Target, an OB domain-containing protein from Asteraceae (the sequence may be one domain of it): MDYSLAALKLLCVQLKAARATNDSSQSSISLGPILFQRAWLQGVVISLPSTNGGTGRFLVDDGTGVVELSLSRDFLNRDWKLGAYVMVVGGCSIRQDDLPLIKVHKIVDLSGFPHREAM
Starting design, a 66-residue minibinder: NDYDEEIIIIILEQERTGVEEFGIPPSANLMDQLKEYVKKTKNPKVKKAYAELEKAVKEYEKEQNQ

Co-folded model of the target and the binder:
């Protein structure tokens, strides 16, 4: 029951191409014929809320686009670094006038895995 | 509907990689949606990509069930 939500491994450009299936809430989203509510993506941290007195946005760029992360206080208390390579899983929201938003359920720093940086 | 078929093939391949590299299988809901699409298509590349995902998921499940 708890995992009725689909999670789909995506690139940011695919999430940008997806469509919300209702009034832009995060209930469900379609990419072609597939409905999903969560995304799994990986990318580089290009902005953090902890700088400038906590007014920044947590942004991730996977080379195809950018998404914003919404993290709980427990995740934000970790020492995140600009340039870190992260894996993120979370609920998706498509915003008409802003970047797609991911409500983070899981985030992992992959910077210690050298193969991720051999692009 | 070539655009949809390309999207589905990419999804199938990305999900297979997720299972094989990270041990994260598709949810039951996602698998059901993919299966329903695959029943309707005549495209052998879609059917092959689905079969490869299904095999990867079954191998993952065997490893978990000892």

The binder meets the target mostly through two helices. On the target side, the site combines a loop running through A6, L8 and K9, a strand region around L31, P33, I34 and L35, and a further strand carrying W40 and Q42. Much of this surface is greasy, but K9 brings a positive charge, and the backbone at K9 and L35 offers hydrogen-bonding groups.

In the starting design, helix 1 of the binder lays I7, I8 and I11 against L31, P33, I34 and L8. Further along, the binder's Q14 and E15 both hydrogen-bond to the backbone of K9, and F22 rests on W40 and Q42. I24, in the loop between the helices, also touches W40. Helix 2 adds L30 over A6 and L8, Q33 and L34 around I34, and Y37 on P33. Both chains have a Q14, so the text always says which one is meant.

Every structure and every ranking here is computed, and only experiments could confirm the predicted effects on binding. The incumbent is the best design so far; each step tries one mutation on it.

Q: The starting design is the first incumbent. Binder residue L30, on helix 2, sits against the target's A6 and L8. What does L30Y do, trading a compact greasy side chain for a larger aromatic one with a hydroxyl?

A: It ranks worse, so L30 stays. The model gives no dependable placement for the new tyrosine, so its contacts can't be read. The extra bulk may be hard to fit here, but the contacts don't settle the cause.

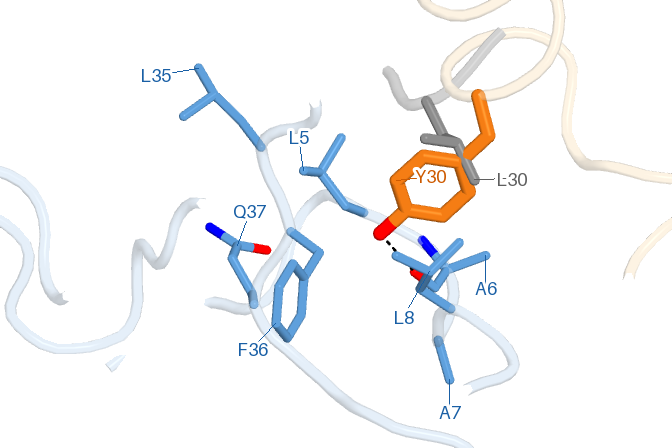
L30Y in close-up, with the old side chain gray, the new one orange and target residues including A6, L8 and F36 in blue. Each close-up shows one of several predicted models, with close polar atoms joined by dashes; some don't hold up in repeat predictions, and the text doesn't count them.

Q: Binder Q33 lies one helical turn or so from L30. It touches I34 and L35 of the target, and its side chain hydrogen-bonds to the backbone of L35. What happens with Q33N, which keeps the amide but shortens the side chain?

A: The mutation is predicted to destabilize the complex strongly, and the incumbent is unchanged. No trustworthy bound arrangement emerges for N33. A likely reason is reach: asparagine is shorter, so it may not keep both the hydrogen bond and the contacts beside it.

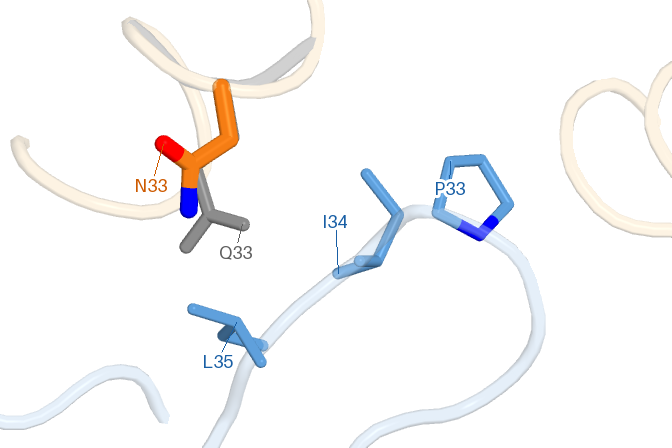
Q33N in close-up, with the variant laid onto the incumbent's pose near target residues P33, I34 and L35.

Q: Binder I11 is on helix 1, in contact with the target's L8 and I34. How does I11E fare, with a charged side chain in place of a greasy one?

A: It is expected to hurt badly, and I11 is kept. The prediction offers no reliable pose to inspect. The inference is simple: a negative charge is a poor partner for leucine and isoleucine.

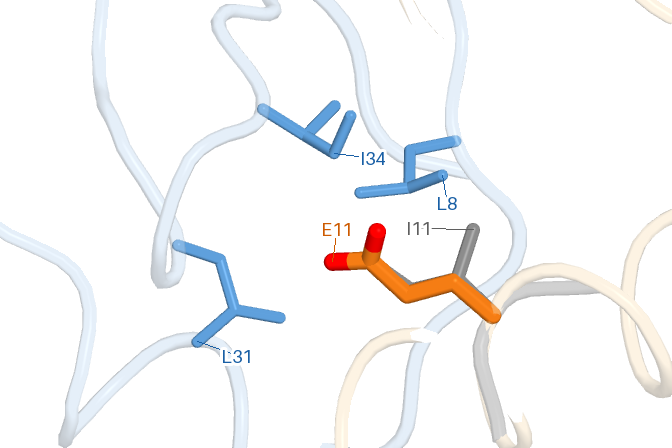
I11E in close-up, with the variant laid onto the incumbent's pose near target residues L8, L31 and I34.

Q: Back at binder Q33, with its contacts to I34 and L35 and its hydrogen bond to the L35 backbone, what does Q33E do? Glutamate is about as long as glutamine but carries a negative charge.

A: This step ranks far worse, and the incumbent keeps Q33. Once more the model isn't sure how the variant would sit. Since length is nearly unchanged, the added charge is the likelier problem, in a spot where a neutral amide already serves both the backbone and the greasy neighbors.

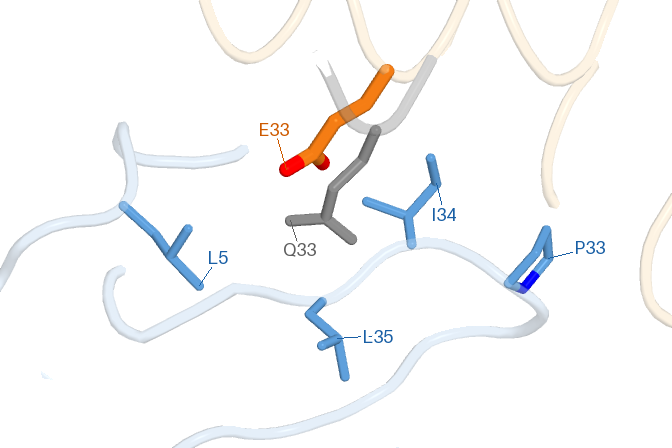
Q33E in close-up, beside target residues L5, P33, I34 and L35.

Q: Binder I11 still touches L8 and I34. If a charge is one way to change it, what about I11Y, which stays largely greasy but adds an aromatic ring and a hydroxyl?

A: The complex is predicted to be strongly destabilized, so I11 remains. There is no well-defined pose from which to read new contacts. Tyrosine is much larger than isoleucine, and the space between the helix and the target may be too tight for it.

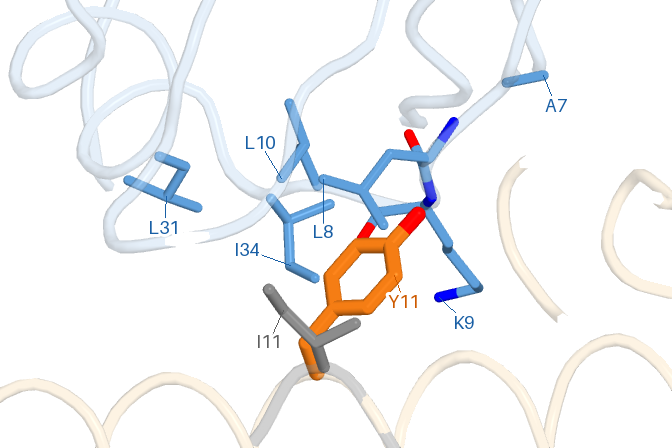
I11Y in close-up, with the variant laid onto the incumbent's pose near target residues L8, L31 and I34.

Q: Binder E15, on helix 1, hydrogen-bonds through its side chain to the backbone of the target's K9. What does E15Y do, replacing a flexible acid with a bulky ring?

A: It ranks far worse and is not carried forward. The predicted position of Y15 is too uncertain to interpret. Tyrosine's size and rigidity probably make it a poor substitute for a slim side chain that reaches the backbone.

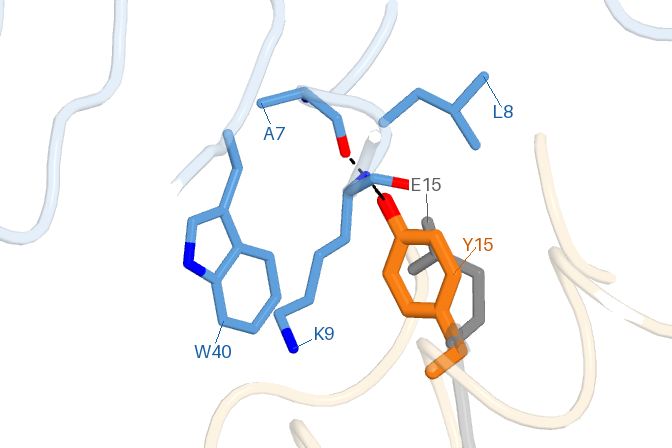
E15Y in close-up, beside target residues A7, L8, K9 and W40.

Q: Binder L34, on helix 2, rests against the target's I34. What follows from L34E, which puts an acid at this greasy contact?

A: The mutation is expected to hurt badly, and L34 stays in the incumbent. The model finds no binding arrangement it can stand behind. A charged group facing isoleucine gives up a greasy contact and gains no evident partner, which is the probable reason.

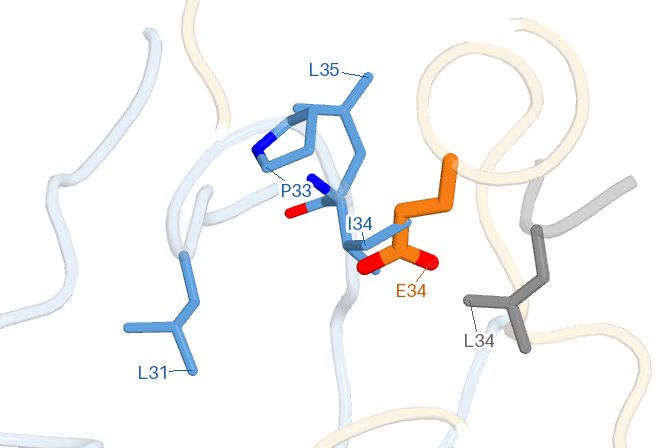
L34E in close-up, with the variant laid onto the incumbent's pose near target residues L31, P33, I34 and L35.

Q: Binder E15 still holds its hydrogen bond to the K9 backbone. What does E15Q do, keeping the length of the side chain but replacing the acid with a neutral amide?

A: This one is predicted to stabilize the complex by a large margin, and it becomes the new incumbent. Q15 keeps the hydrogen bond to the K9 backbone and now also lies against K9. Nearby, the binder's Q14 exchanges its hydrogen bonds to the K9 backbone and the target's Q14 for one to K9 itself, and gains contact with L11. I10 reaches the target's Q14, while I11 loses L8. A neutral amide may simply suit this spot better than an acid, though the contact changes alone don't explain so large a gain.

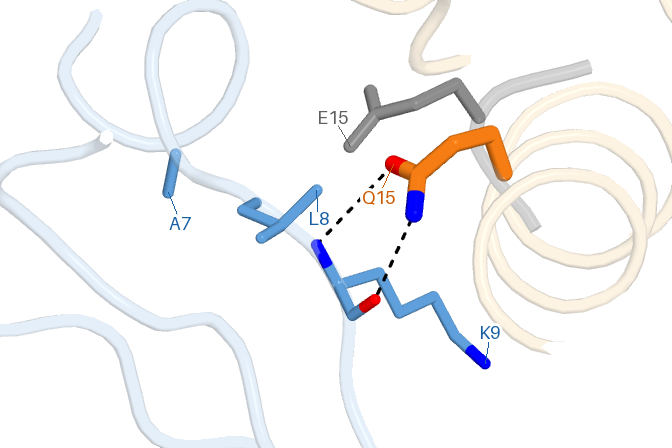
E15Q in close-up, beside target residues A7, L8 and K9.

Q: From here on the incumbent carries Q15. Its T17, near the end of helix 1, hydrogen-bonds to the target's K9. What does T17W do, swapping a small polar side chain for the largest aromatic one?

A: It ranks far worse, and T17 is retained. Here the pose can be read: W17 lies against K9, Q42 and E117, but the hydrogen bond to K9 is gone. More contact, then, is no guarantee of a better ranking. The loss of that bond and the bulk of tryptophan are both plausible causes.

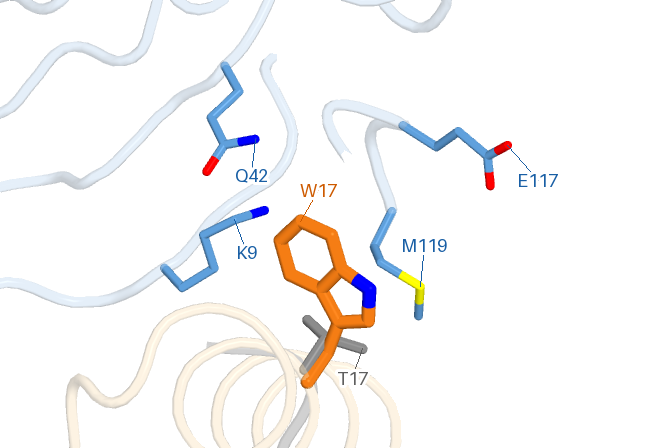
T17W in close-up, beside target residues K9, Q42, E117 and M119.

Q: In this incumbent, binder L30 touches the target's L8. What happens with L30G, which removes the side chain altogether?

A: The complex is predicted to be strongly destabilized, and L30 stays. No dependable pose comes out. Glycine has nothing to offer L8, and it also tends to loosen a helix, so either effect could contribute.

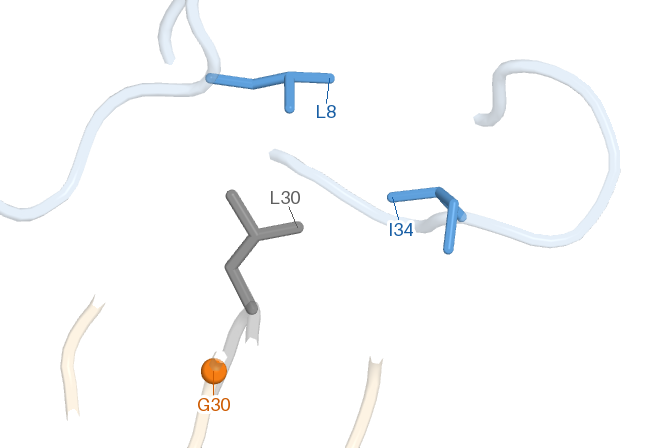
L30G in close-up, with the variant laid onto the incumbent's pose near target residues L8 and I34.

Q: Binder I11 now touches L31 and I34 rather than L8 and I34. Does I11Y behave differently with Q15 in place?

A: No: it again ranks far worse, and the incumbent keeps I11. The model is still unable to place the tyrosine with confidence. The same inference holds as with E15 present, namely that the ring is probably too large for this spot.

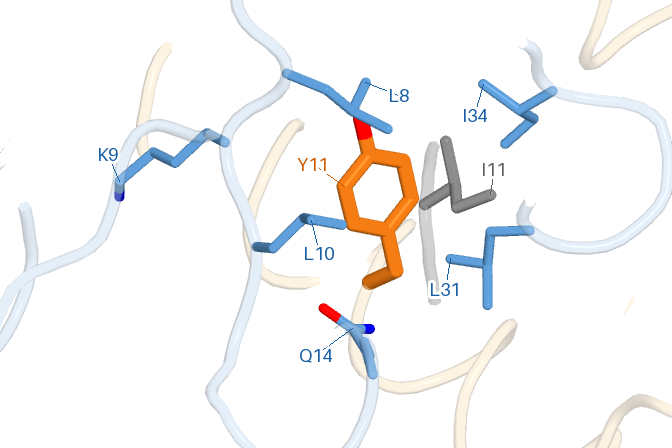
I11Y in close-up, beside target residues L8, K9, L31 and I34.

Q: Binder Q15 hydrogen-bonds to the backbone of K9 and lies against K9. What does Q15H do, exchanging the flexible amide for a ring that can also hydrogen-bond?

A: It ranks worse, though not by the widest of margins, and Q15 is kept. H15 preserves the backbone hydrogen bond and the K9 contact, and adds L8. Around it, however, the binder's Q14 returns to the K9 backbone and the target's Q14, giving up its bond to K9 itself, and I11 trades L31 for L8. The local contacts at H15 don't account for the drop; the shifts among its neighbors may matter more.

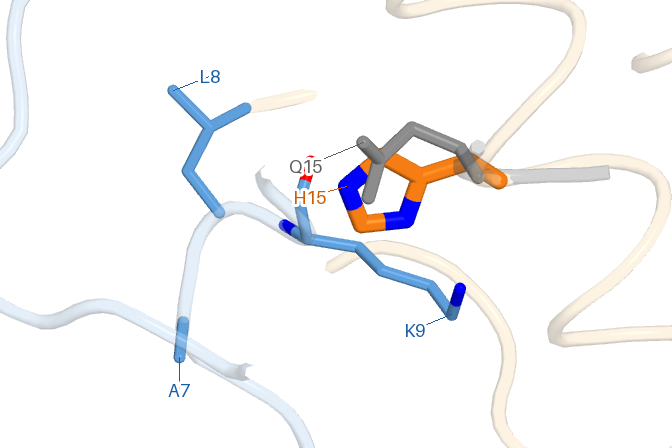
Q15H in close-up, beside target residues A7, L8 and K9.

Q: Binder L34 remains against the target's I34. What does L34N do, introducing a polar side chain without a charge?

A: It is expected to hurt badly, so L34 remains. The variant's pose can't be trusted enough to describe contacts. Asparagine is shorter and polar, which makes it a weak match for isoleucine, and the result suggests that avoiding a charge is not enough here.

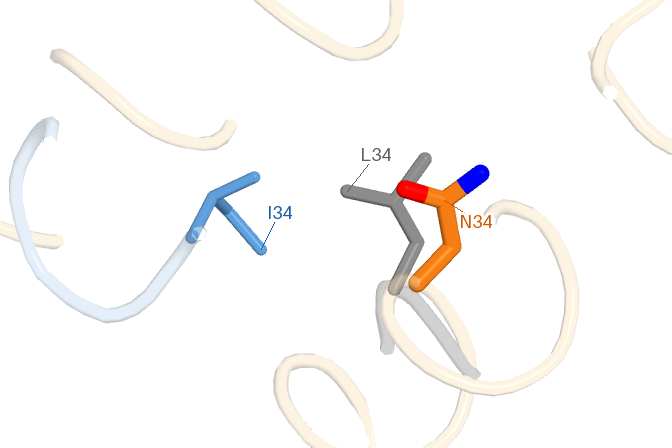
L34N in close-up, with the variant laid onto the incumbent's pose near target residue I34.

Q: The binder's own Q14 hydrogen-bonds to K9 and lies against K9 and L11 of the target. What does Q14S do, leaving a much shorter polar side chain?

A: The step ranks far worse, and the binder's Q14 is retained. S14 has no clearly predicted arrangement. Serine is polar too, but it probably falls short of the contacts that the longer glutamine makes.

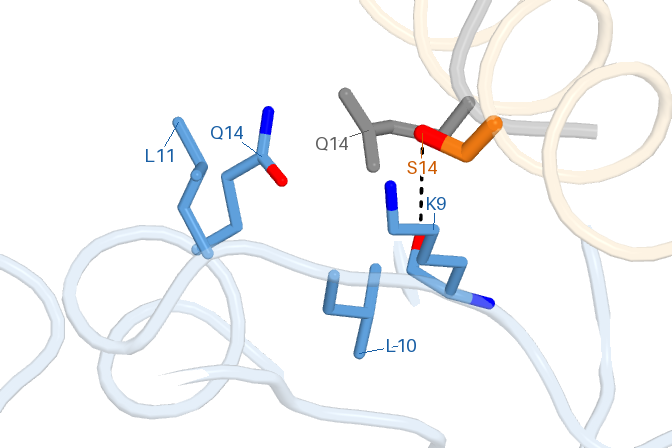
Q14S in close-up, beside target residues K9, L10, L11 and Q14.

Q: Binder L30 touches L8 in the incumbent. What does L30Y do now that residue 15 is glutamine rather than glutamate?

A: This time it is predicted to stabilize the complex, a plain gain, and the incumbent now carries both Q15 and Y30. Y30 hydrogen-bonds to the backbone of A6 and spreads over A6, A7, L8 and F36. Q15 also gains L8 and N29 gains L5, while Q33 gives up its contact with L35. The ring's larger surface and its polar group both find partners here. Because the same mutation ranks worse with E15, its value appears to depend on what sits at position 15, although the contacts don't show how.

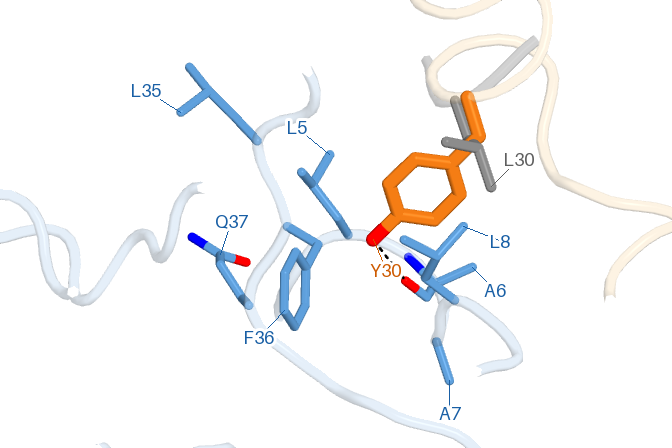
L30Y in close-up, beside target residues A6, A7, L8 and F36.

Q: Binder F22, near the end of helix 1, rests on W40, Q42 and L110 of the target. What does F22M do, replacing an aromatic ring with a flexible greasy chain?

A: It ranks far worse, and F22 stays. M22 keeps only W40, losing Q42 and L110. Farther away, I11 loses I34, I10 loses the target's Q14, and the binder's Q14 swaps its bond to K9 for ones to the K9 backbone and the target's Q14. Methionine is greasy as well, so the likely loss is the broad, flat ring that covers several residues at once.

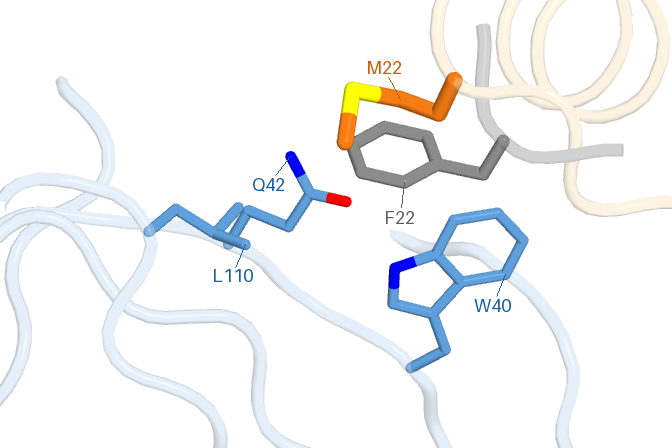
F22M in close-up, beside target residues W40, Q42 and L110.

The overall best is the incumbent with E15Q and L30Y, which ranks far better than the starting design: NDYDEEIIIIILEQQRTGVEEFGIPPSANYMDQLKEYVKKTKNPKVKKAYAELEKAVKEYEKEQNQ

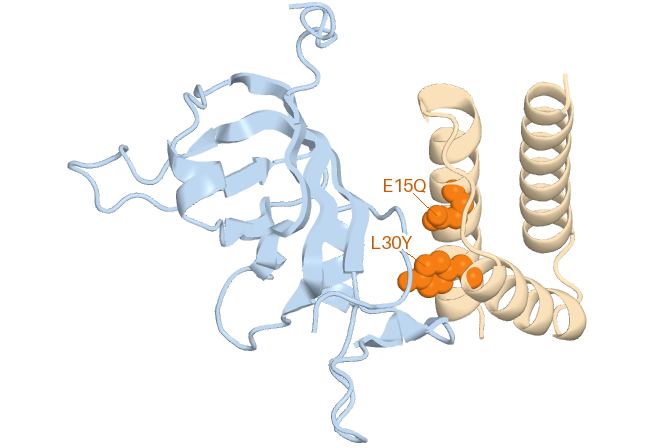
The whole final complex, with the target pale blue, the binder pale orange and the side chains that differ from the starting design shown as orange spheres.

What does this target want from a binder? The predictions favor a greasy core facing L31 and I34, with compact side chains at its center. Position 11 favors isoleucine: tyrosine ranks far worse with either residue at 15, and glutamate does so in the one background tried. Position 34 favors leucine, since both an acid and a neutral polar residue are expected to hurt badly.

Around that core, the predictions favor neutral polar side chains of the right length. Glutamine at 33 serves the L35 backbone and touches I34; shortening it or charging it ranks far worse. Glutamine at 14 reaches K9, and serine does not replace it. At 15, glutamine ranks better than glutamate and histidine, while tyrosine does badly in place of glutamate. Threonine at 17 is worth keeping for its hydrogen bond to K9, at least against tryptophan.

Aromatic rings pay off only in certain places. Phenylalanine at 22 is favored over methionine for covering W40, Q42 and L110. Tyrosine at 30 suits the A6 to L8 loop and F36, but only with glutamine at 15; with glutamate there, leucine ranks better, and glycine is a poor choice even with glutamine.

D4, I7, I8, I10, I24, N29 and Y37 also touch the target in the final design, but no step changes them, so their importance is only suggested by their contacts. In short, the predictions advise against charges or short polar groups in the greasy core, against bulk at 11, and against assuming that a mutation's effect stays the same once its neighbors change.